# Mutating a helical minibinder against aprataxin

The starting design is a 76-residue helical minibinder, modelled against aprataxin from Thripinae.

Target sequence: MSKSLKRQSEDDAGNEAKKPVVGHWANGLLTAMEDPNLRIFSDSKVVVIKDKYPKAKFHFLVLPKKSIPNLSSITSKHIKLLQHIHDVGREIAEREEHKNINFRMGYHAEPSMHHLHMHVISDDFDSDSLKTKKHYNSFVTAHFIDSEKLIESVKTVGKAVTPSREECQKLLKKPLACFKCGEEMANMPKLKKHFTTHI

Starting binder: SEEEFTRRMLAYLDAMDDDLVDVAISLLKRYARGMSGREVRREFIREAEKRMGRRRAEEVVDFLLENPEDFFMLFS

Predicted complex (target, then binder):
């Protein structure tokens, strides 16, 4: 897949180009998995990449090589794969260069990008790419499905348990609040400054 | 450069409030499903011009239409 569609936005007057395939821009993780500048680990089952727009000091994605579009496709047959994704994420988080860094590992209930991916993200949220309420809330509300809790729900009920689409919209729009103490903040800059008080 | 591109993308994201970001995401999803770039541009400007002025709204949406994949990756 390439970005050869560049002329669609710049050359609408000569609109003979085929319309984009539905969702093709959301497939960028398939390309990112093959990018040597992003890829940091690969085995027979998974690839680990750096998030191109990290939302914290450290932000990785663990992706199965098997084509799984999202959490709604998960059944009990995937338990071993989900456990492997988790174990690889933990191993990445425990590398020496991440000493004294706390990580969160989980999945977005409604991700923007296709192809199943587990986030491995440091809990400092110290990144210029963490810009919006939506960014922050996607990691600190019930929109973020903890990896171990996901595996447990698949073991017990045979599927991923996630909030509804309507509840996800509410979660992503919640007022900004510190995930450690619950104090509400007016904006992202104040929230980021507030995090420095939790040393 | 890749660093300069990221800085421009983040600056355009900074220009949008949360509601306008939601508008942009919705429009770019419709763009991926076949909405014309001209219609995306028109609708974004209609929502954005009161917030940032017409010239800035044009700059933002033109950048987003040229770089939709990277915008989606911001919200991975």
């Amino acid at each position: 897949m390439s970005k050869s569609l560049k002329r669609q936005s710049e050359d609408d007057a000569g609109n003979e180009a085929k319309k984009p395939v539905v969702g093709h821009w959301a497939n960028g993780l398939l390309t990112a998995m093959e990018d040597p500048n992003l890829r940091i680990f690969s085995d027979s089952k998974v690839v680990v990449i750096k998030d191109k727009y990290p939302k914290a000091k450290f932000h990785f994605l663990v992706l199965p090589k098997k084509s799984i579009p999202n959490l709604s496709s998960i059944t009990s047959k995937h338990i071993k794969l989900l456990q492997h994704i988790h174990d690889v994420g933990r191993e990445i988080a425990e590398r020496e260069e991440h000493k004294n860094i706390n990580f969160r590992m989980g999945y977005h209930a409604e991700p923007s990008m296709h192809h199943l991916h587990m986030h491995v993200i440091s809990d400092d949220f110290d990144s210029d790419s963490l810009k919006t309420k939506k960014h922050y809330n996607s990691f600190v509300t019930a929109h973020f499905i903890d990896s171990e809790k996901l595996i447990e729900s698949v073991k017990t009920v045979g599927k991923a348990v996630t909030p509804s689409r309507e509840e996800c919209q509410k979660l992503l729009k919640k007022p900004l609040a510190c995930f450690k103490c619950g104090e509400e903040m007016a904006n992202m800059p104040k929230l980021k400054k507030h995090f420095t008080t939790h040393i | 450069s890749e660093e300069e591109f990221t800085r421009r993308m983040l600056a355009y994201l900074d220009a949008m409030d949360d509601d306008l970001v939601d508008v942009a995401i919705s429009l770019l999803k419709r763009y991926a499903r076949g909405m014309s770039g001209r219609e995306v541009r028109r609708e974004f400007i209609r929502e954005a011009e009161k917030r940032m002025g017409r010239r800035r709204a044009e700059e933002v949406v033109d950048f987003l239409l040229e770089n939709p994949e990277d915008f989606f990756m911001l919200f991975s």

Three binder helices meet the target. Helix 1 lies along target Tyr53 and the loop from Asp128 to Thr132, while helix 2 reaches target Trp25, Lys134 and Lys173. Helix 5 also covers Trp25 and Tyr53, and leads to a C-terminus that hydrogen-bonds to target Asp51 and His117.

Nothing here has been measured in a laboratory: the structures are computed, and each effect is judged by a prediction model's score for the interface. Every variant is built on, and compared with, the best design so far, called the baseline. All mutations are in the binder.

## Y31H

Tyr31, in helix 2, rests against target Trp25. With histidine in its place, predicted binding is essentially unchanged, and the baseline stays. His31 still meets the tryptophan, although binder Arg33 leaves target Val22. A smaller aromatic ring seems sufficient here.

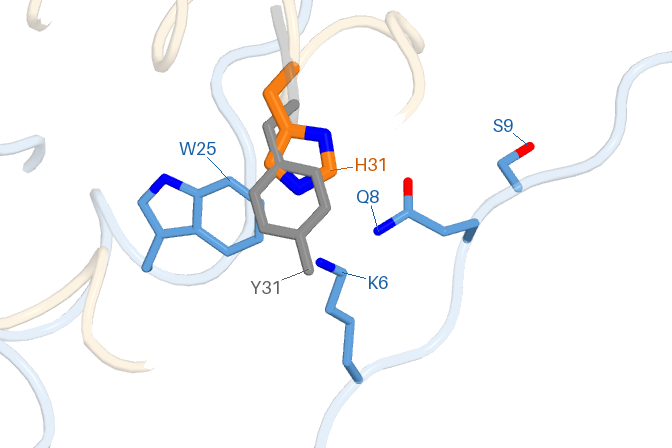
Y31H near target Trp25 and Ser9, with the old side chain in gray, the new one in orange and target residues in blue. Only one of the repeated predictions is pictured each time, with dashes for its possible hydrogen bonds; the description keeps to bonds found in a majority of the models.

## T6P

Thr6, in helix 1, packs against target Tyr53. Proline at this position is inferior by the score and is dropped. It keeps the tyrosine contact, which binder Met9 now shares, while binder Arg33 loses target Val22. These contacts hardly explain the decline, but proline lacks an amide hydrogen and may strain the helix.

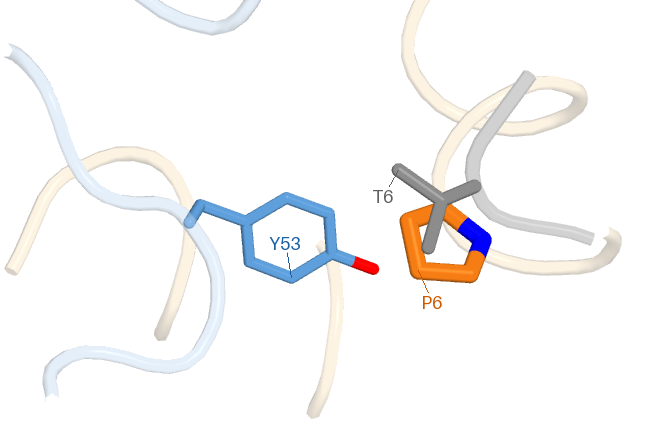
T6P beside target Tyr53.

## L10T/R38Y/S76W

Leu10 lies on target Asp128, Ser129 and Lys131, and Arg38, in helix 3, has no lasting target contact. The terminal Ser76 hydrogen-bonds to target Asp51 and, through its backbone, to His117. Mutating all three is predicted to diminish binding severely, and the variant is discarded.

The model can no longer place the binder reliably. Tryptophan may be too bulky for the terminal site, and threonine may cover the target loop poorly, but the mutations cannot be judged separately.

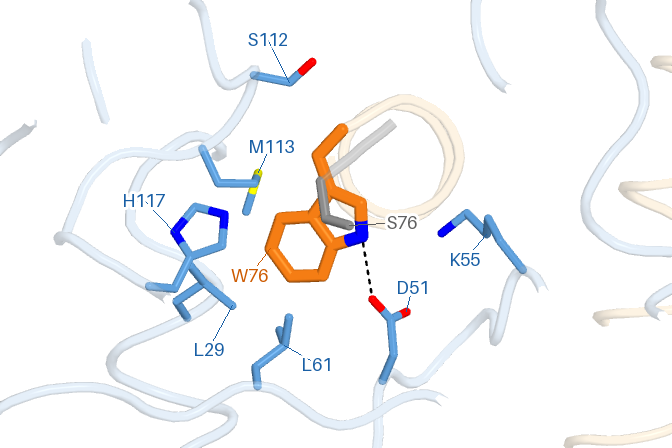
S76W among target Asp51, Lys55, Ser112, Met113 and His117.

## L10Q

Here Leu10 alone is replaced, putting glutamine where it touched target Asp128, Ser129 and Lys131. The variant is predicted to diminish binding, so leucine remains.

Gln10 trades that packing for a hydrogen bond to target Ser129, and the binder shifts. Despite some new contacts, binder Asp22 loses its salt bridge to target Lys173, and binder Ile25 leaves target Lys134. The loop probably benefits more from nonpolar cover, including along the hydrocarbon stem of Lys131, than from this polar bond.

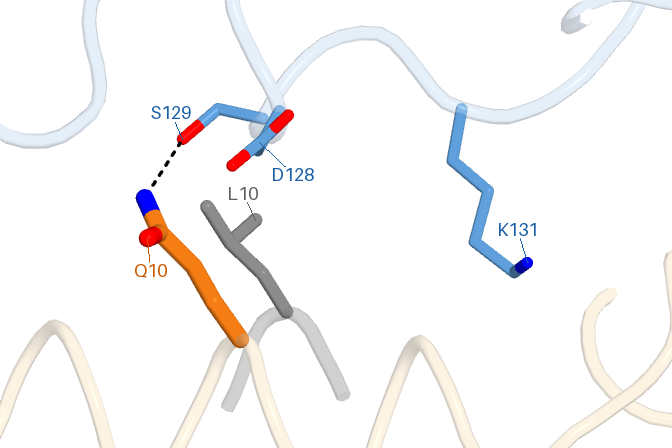
L10Q with target Asp128, Ser129 and Lys131.

## L13D/M73R/L74V

Leu13 contacts target Lys131 and Thr132, and Met73 sits among target Lys52, Tyr53 and Met113. Leu74 also touches Tyr53, while its backbone bonds to target Lys55 and His135. By the score, the triple variant is far inferior, and it is not kept.

No dependable binding arrangement emerges. Two nonpolar contact residues become charged, with arginine potentially close to target Lys52, and valine is less suited to a helix than leucine. Any of these could contribute.

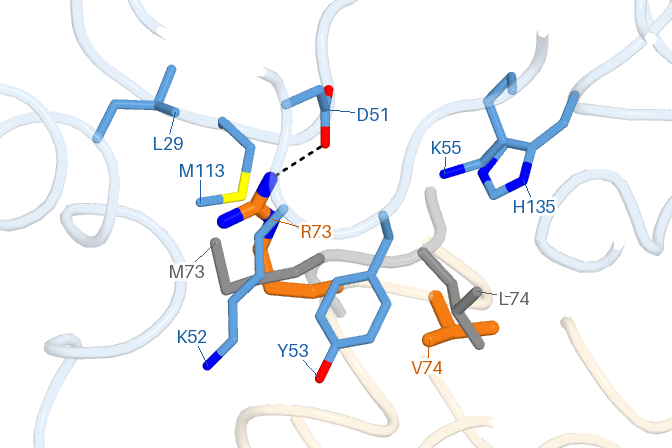
M73R and L74V near target Lys52, Tyr53, Lys55, Met113 and His135.

## L13F

Phenylalanine replaces Leu13, which packs on target Lys131 and Thr132. The score rates this variant inferior, leaving the baseline in place.

Phe13 keeps both partners, but the binder moves. Contacts form elsewhere, while binder Leu10, Asp22 and Ile25 part from target Lys131, Lys173 and Lys134, respectively. The larger ring may fit only by displacing the rest of the interface.

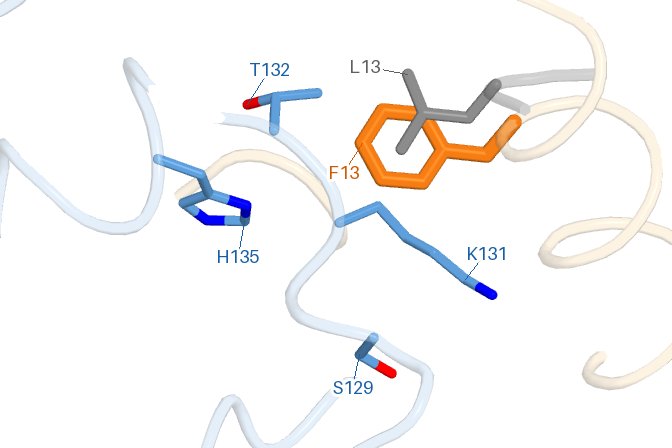
L13F with target Ser129, Lys131, Thr132 and His135.

## M9L

Met9, in helix 1, makes no consistent contact with the target. Changing it to leucine is predicted to boost binding, and M9L becomes the baseline.

Leu9 packs against target Tyr53, already bordered by binder Thr6, Asp70, Met73 and Leu74. Being branched and less flexible than methionine, leucine plausibly holds a steadier nonpolar surface against the ring.

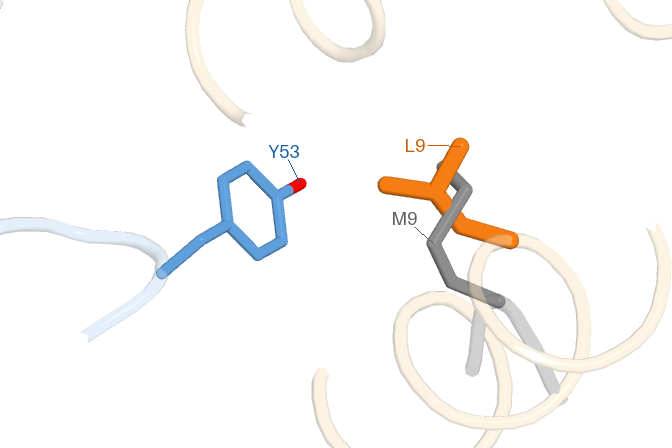
M9L beside target Tyr53.

## L10Q/E66Y/P68L

This variant alters Leu10 on the target's Asp128–Lys131 loop, Glu66 in helix 4, which has no stable target partner, and Pro68 on target Trp25. The combination proves far inferior by the score and is rejected.

Gln10 bonds to target Ser129 and touches Lys131, Leu68 meets target Leu5 and Trp25, and Tyr66 finds no partner. The binder shifts, and helix 2 again loses contacts with target Lys134 and Lys173. L10Q probably contributes, given its earlier result, though the other mutations may deepen the loss.

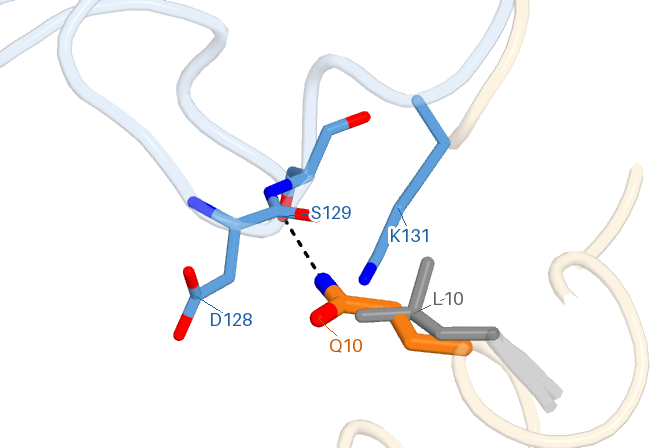
L10Q against target Asp128, Ser129 and Lys131.

## E2Y/D22Y/E69V

Glu2 has no persistent target contact, Asp22 forms a salt bridge with target Lys173, and Glu69 lies on target Trp25 and Gly28. Replacing these three acids is predicted to diminish binding, and none of the mutations is retained.

Tyr2 remains unpaired, Tyr22 packs on target Lys134 in place of the salt bridge, and Val69 keeps only Trp25. In the shifted complex, binder Ser76 loses its bond to target His117. Removing negative charge may be costly against so lysine-rich a surface, although no single mutation can be blamed.

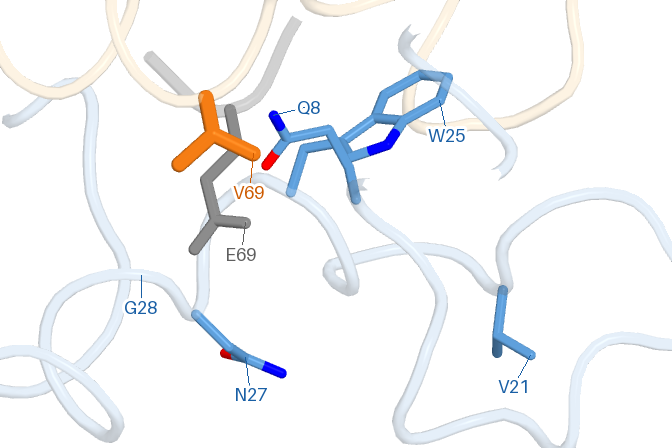
E69V near target Trp25, Asn27 and Gly28.

## A32G

Ala32, in helix 2, touches target Trp25. Trimming it to glycine leaves the score about level, so the mutation is not adopted. Gly32 only grazes target Gly23 and Trp25, while binder Met73 gains contacts with target Gly28 and Leu29. The methyl group appears dispensable, or its loss is offset.

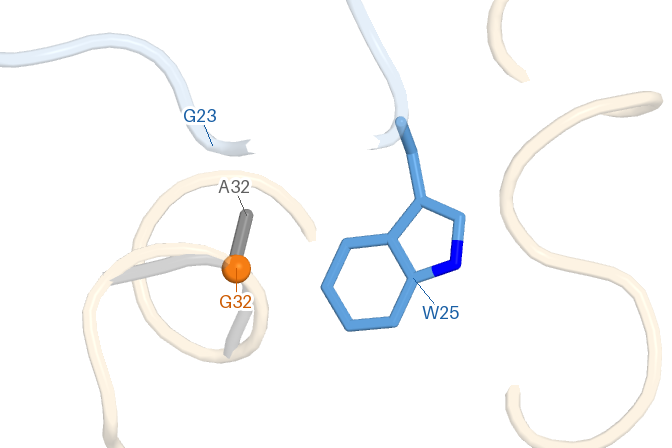
A32G near target Gly23 and Trp25, with the old binder overlaid on the new pose.

## L28V/E69D/F72Y

Leu28, in helix 2, has no regular target contact. Glu69 and Phe72 both pack on target Trp25, and Glu69 also touches Gly28. The resulting variant is inferior by the score and is set aside.

Val28 stays out of contact, Asp69 merely brushes target His24 and Trp25, and Tyr72 meets target Trp25 and Met113. As the binder moves, its Tyr31 and Pro68 both leave Trp25. Thinner cover of this tryptophan is a likely cause, whichever mutation brings it about.

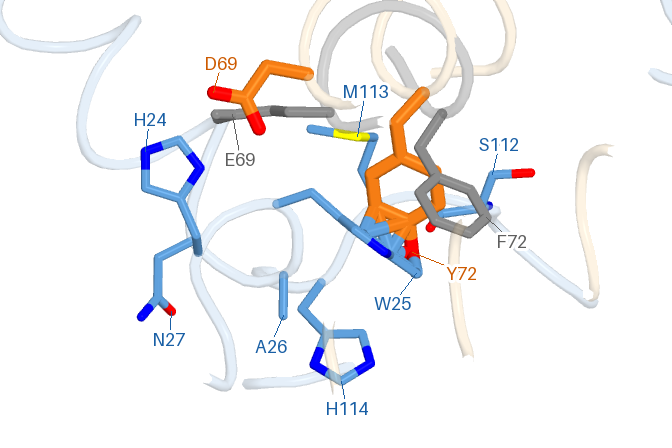
F72Y and E69D around target His24, Trp25, Ser112 and Met113.

## E49K

Glu49, in helix 3, does not engage the target. Reversing its charge has no clear effect on predicted binding, and the baseline stands. Lys49 likewise has no partner, suggesting that charge matters little this far from the interface.

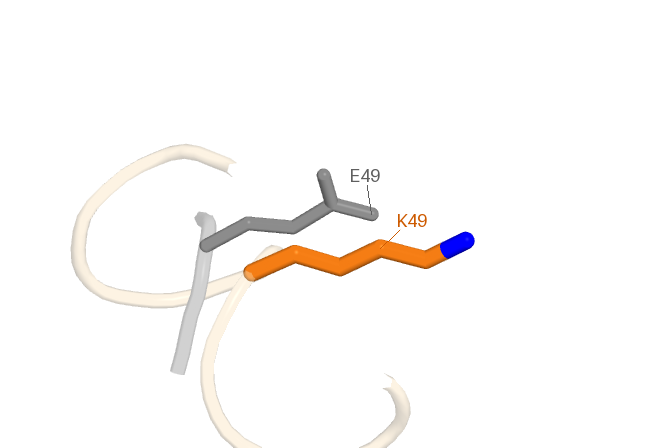
E49K, with no target residue close enough to be drawn.

## T6K/A15L/A32G

Thr6 touches target Tyr53, Ala15 in helix 1 has no steady partner, and Ala32 touches target Trp25. Together the three mutations are superior by the score, and all join M9L in the baseline.

Lys6 keeps the Tyr53 contact, Leu15 remains off the interface, and Gly32 skims the target stretch from Pro20 to Trp25. Binder Asp18 gains packing and a salt bridge with target Lys133, and binder Met73 reaches target Leu29. These additions may explain the gain. Since A32G alone was neutral, the benefit probably requires T6K, A15L or both.

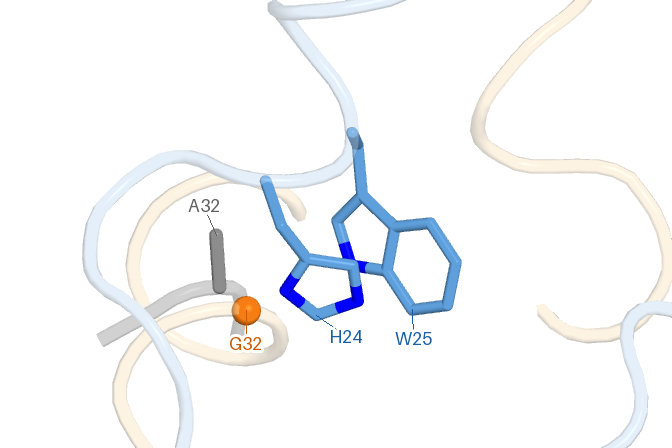
A32G beside target His24 and Trp25.

## I25D/L74S/S76A

Ile25 packs on target Lys134. Leu74 touches target Tyr53 and makes backbone bonds to Lys55 and His135, while Ser76 bonds to target Asp51 and His117. This set of mutations is predicted to boost binding and is carried into the baseline.

Asp25 forms a salt bridge with target Lys134, and Ser74 preserves the contacts that leucine made. Ala76 gives up the old bonds for backbone bonds to target His108, Ser112 and His119. The binder repositions, pairing its Glu2 with target Lys52 and bonding its Phe72 backbone to target Ser112. Better charge pairing and a reseated terminus are both plausible causes, but their shares are unknown.

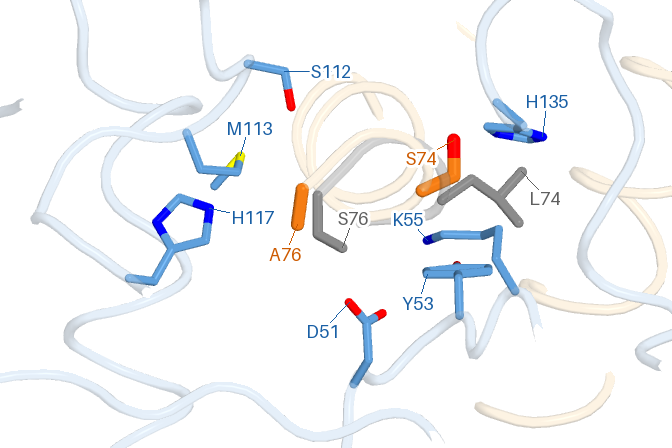
S76A and L74S among target Asp51, Tyr53, Lys55, Ser112, His117 and His135.

## F5L/V21L/G34V

Phe5 lightly touches target Lys3, Val21 grazes target Thr132 and Lys134, and Gly34, in a loop, has no stable target contact. Mutating them yields a comparable score, so the baseline is unchanged.

Leu5 brushes target Tyr53, Leu21 packs on target Thr132, and Val34 has no partner. The binder shifts and loses several contacts, including the salt bridge from its Asp25 to target Lys134. New packing may offset these losses, or that bridge may not be essential.

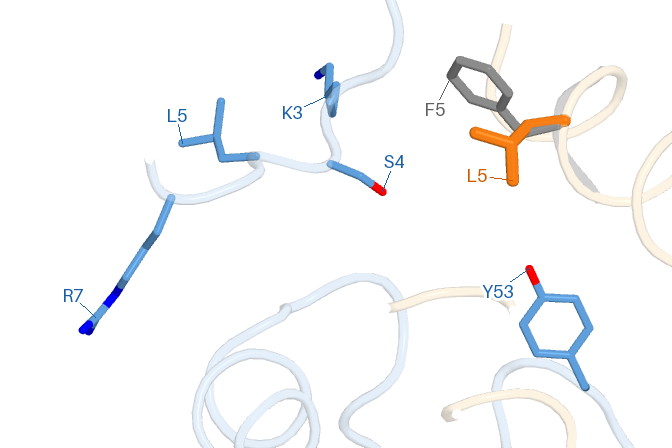
F5L near target Lys3 and Tyr53.

## The final design

The best design carries T6K/M9L/A15L/I25D/A32G/L74S/S76A. It is far superior to the start by the score, and its interface is predicted with confidence.

Final binder: SEEEFKRRLLAYLDLMDDDLVDVADSLLKRYGRGMSGREVRREFIREAEKRMGRRRAEEVVDFLLENPEDFFMSFA

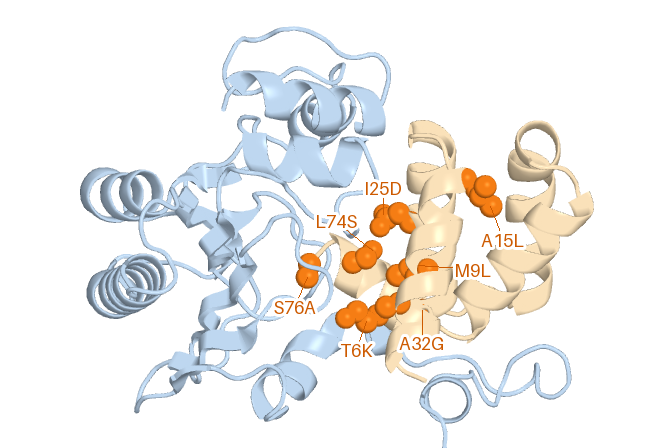
The final complex, with the target in pale blue, the binder in pale orange and the mutated side chains as orange spheres.

## What the target asks of a binder

The predictions favor close packing around two aromatic target residues. Tyr53 is covered by binder Lys6, Leu9, Leu10, Asp70, Met73 and Ser74, with leucine at position 9 the one gain traced to a single mutation. Trp25 is covered by the rings of binder Tyr31, Pro68 and Phe72, and histidine also serves at position 31. Against target Lys131, leucine is preferred to glutamine at binder position 10 and to phenylalanine at 13.

Around this packing, the modelled interface favors acids facing target lysines. Binder Glu2 and Asp70 pair with Lys52, Asp14 with Lys131, Asp18 with Lys133, Asp25 with Lys134, and Asp19 and Asp22 with Lys173. The binder's C-terminus holds largely through backbone hydrogen bonds, and small side chains at positions 74 and 76 appear to suit it.

The predictions argue against proline at binder position 6. Less certainly, because these changes come only in combinations, they also disfavor bulk at position 76, charge at 13 or 73, removal of interface acids, and anything that uncovers target Trp25.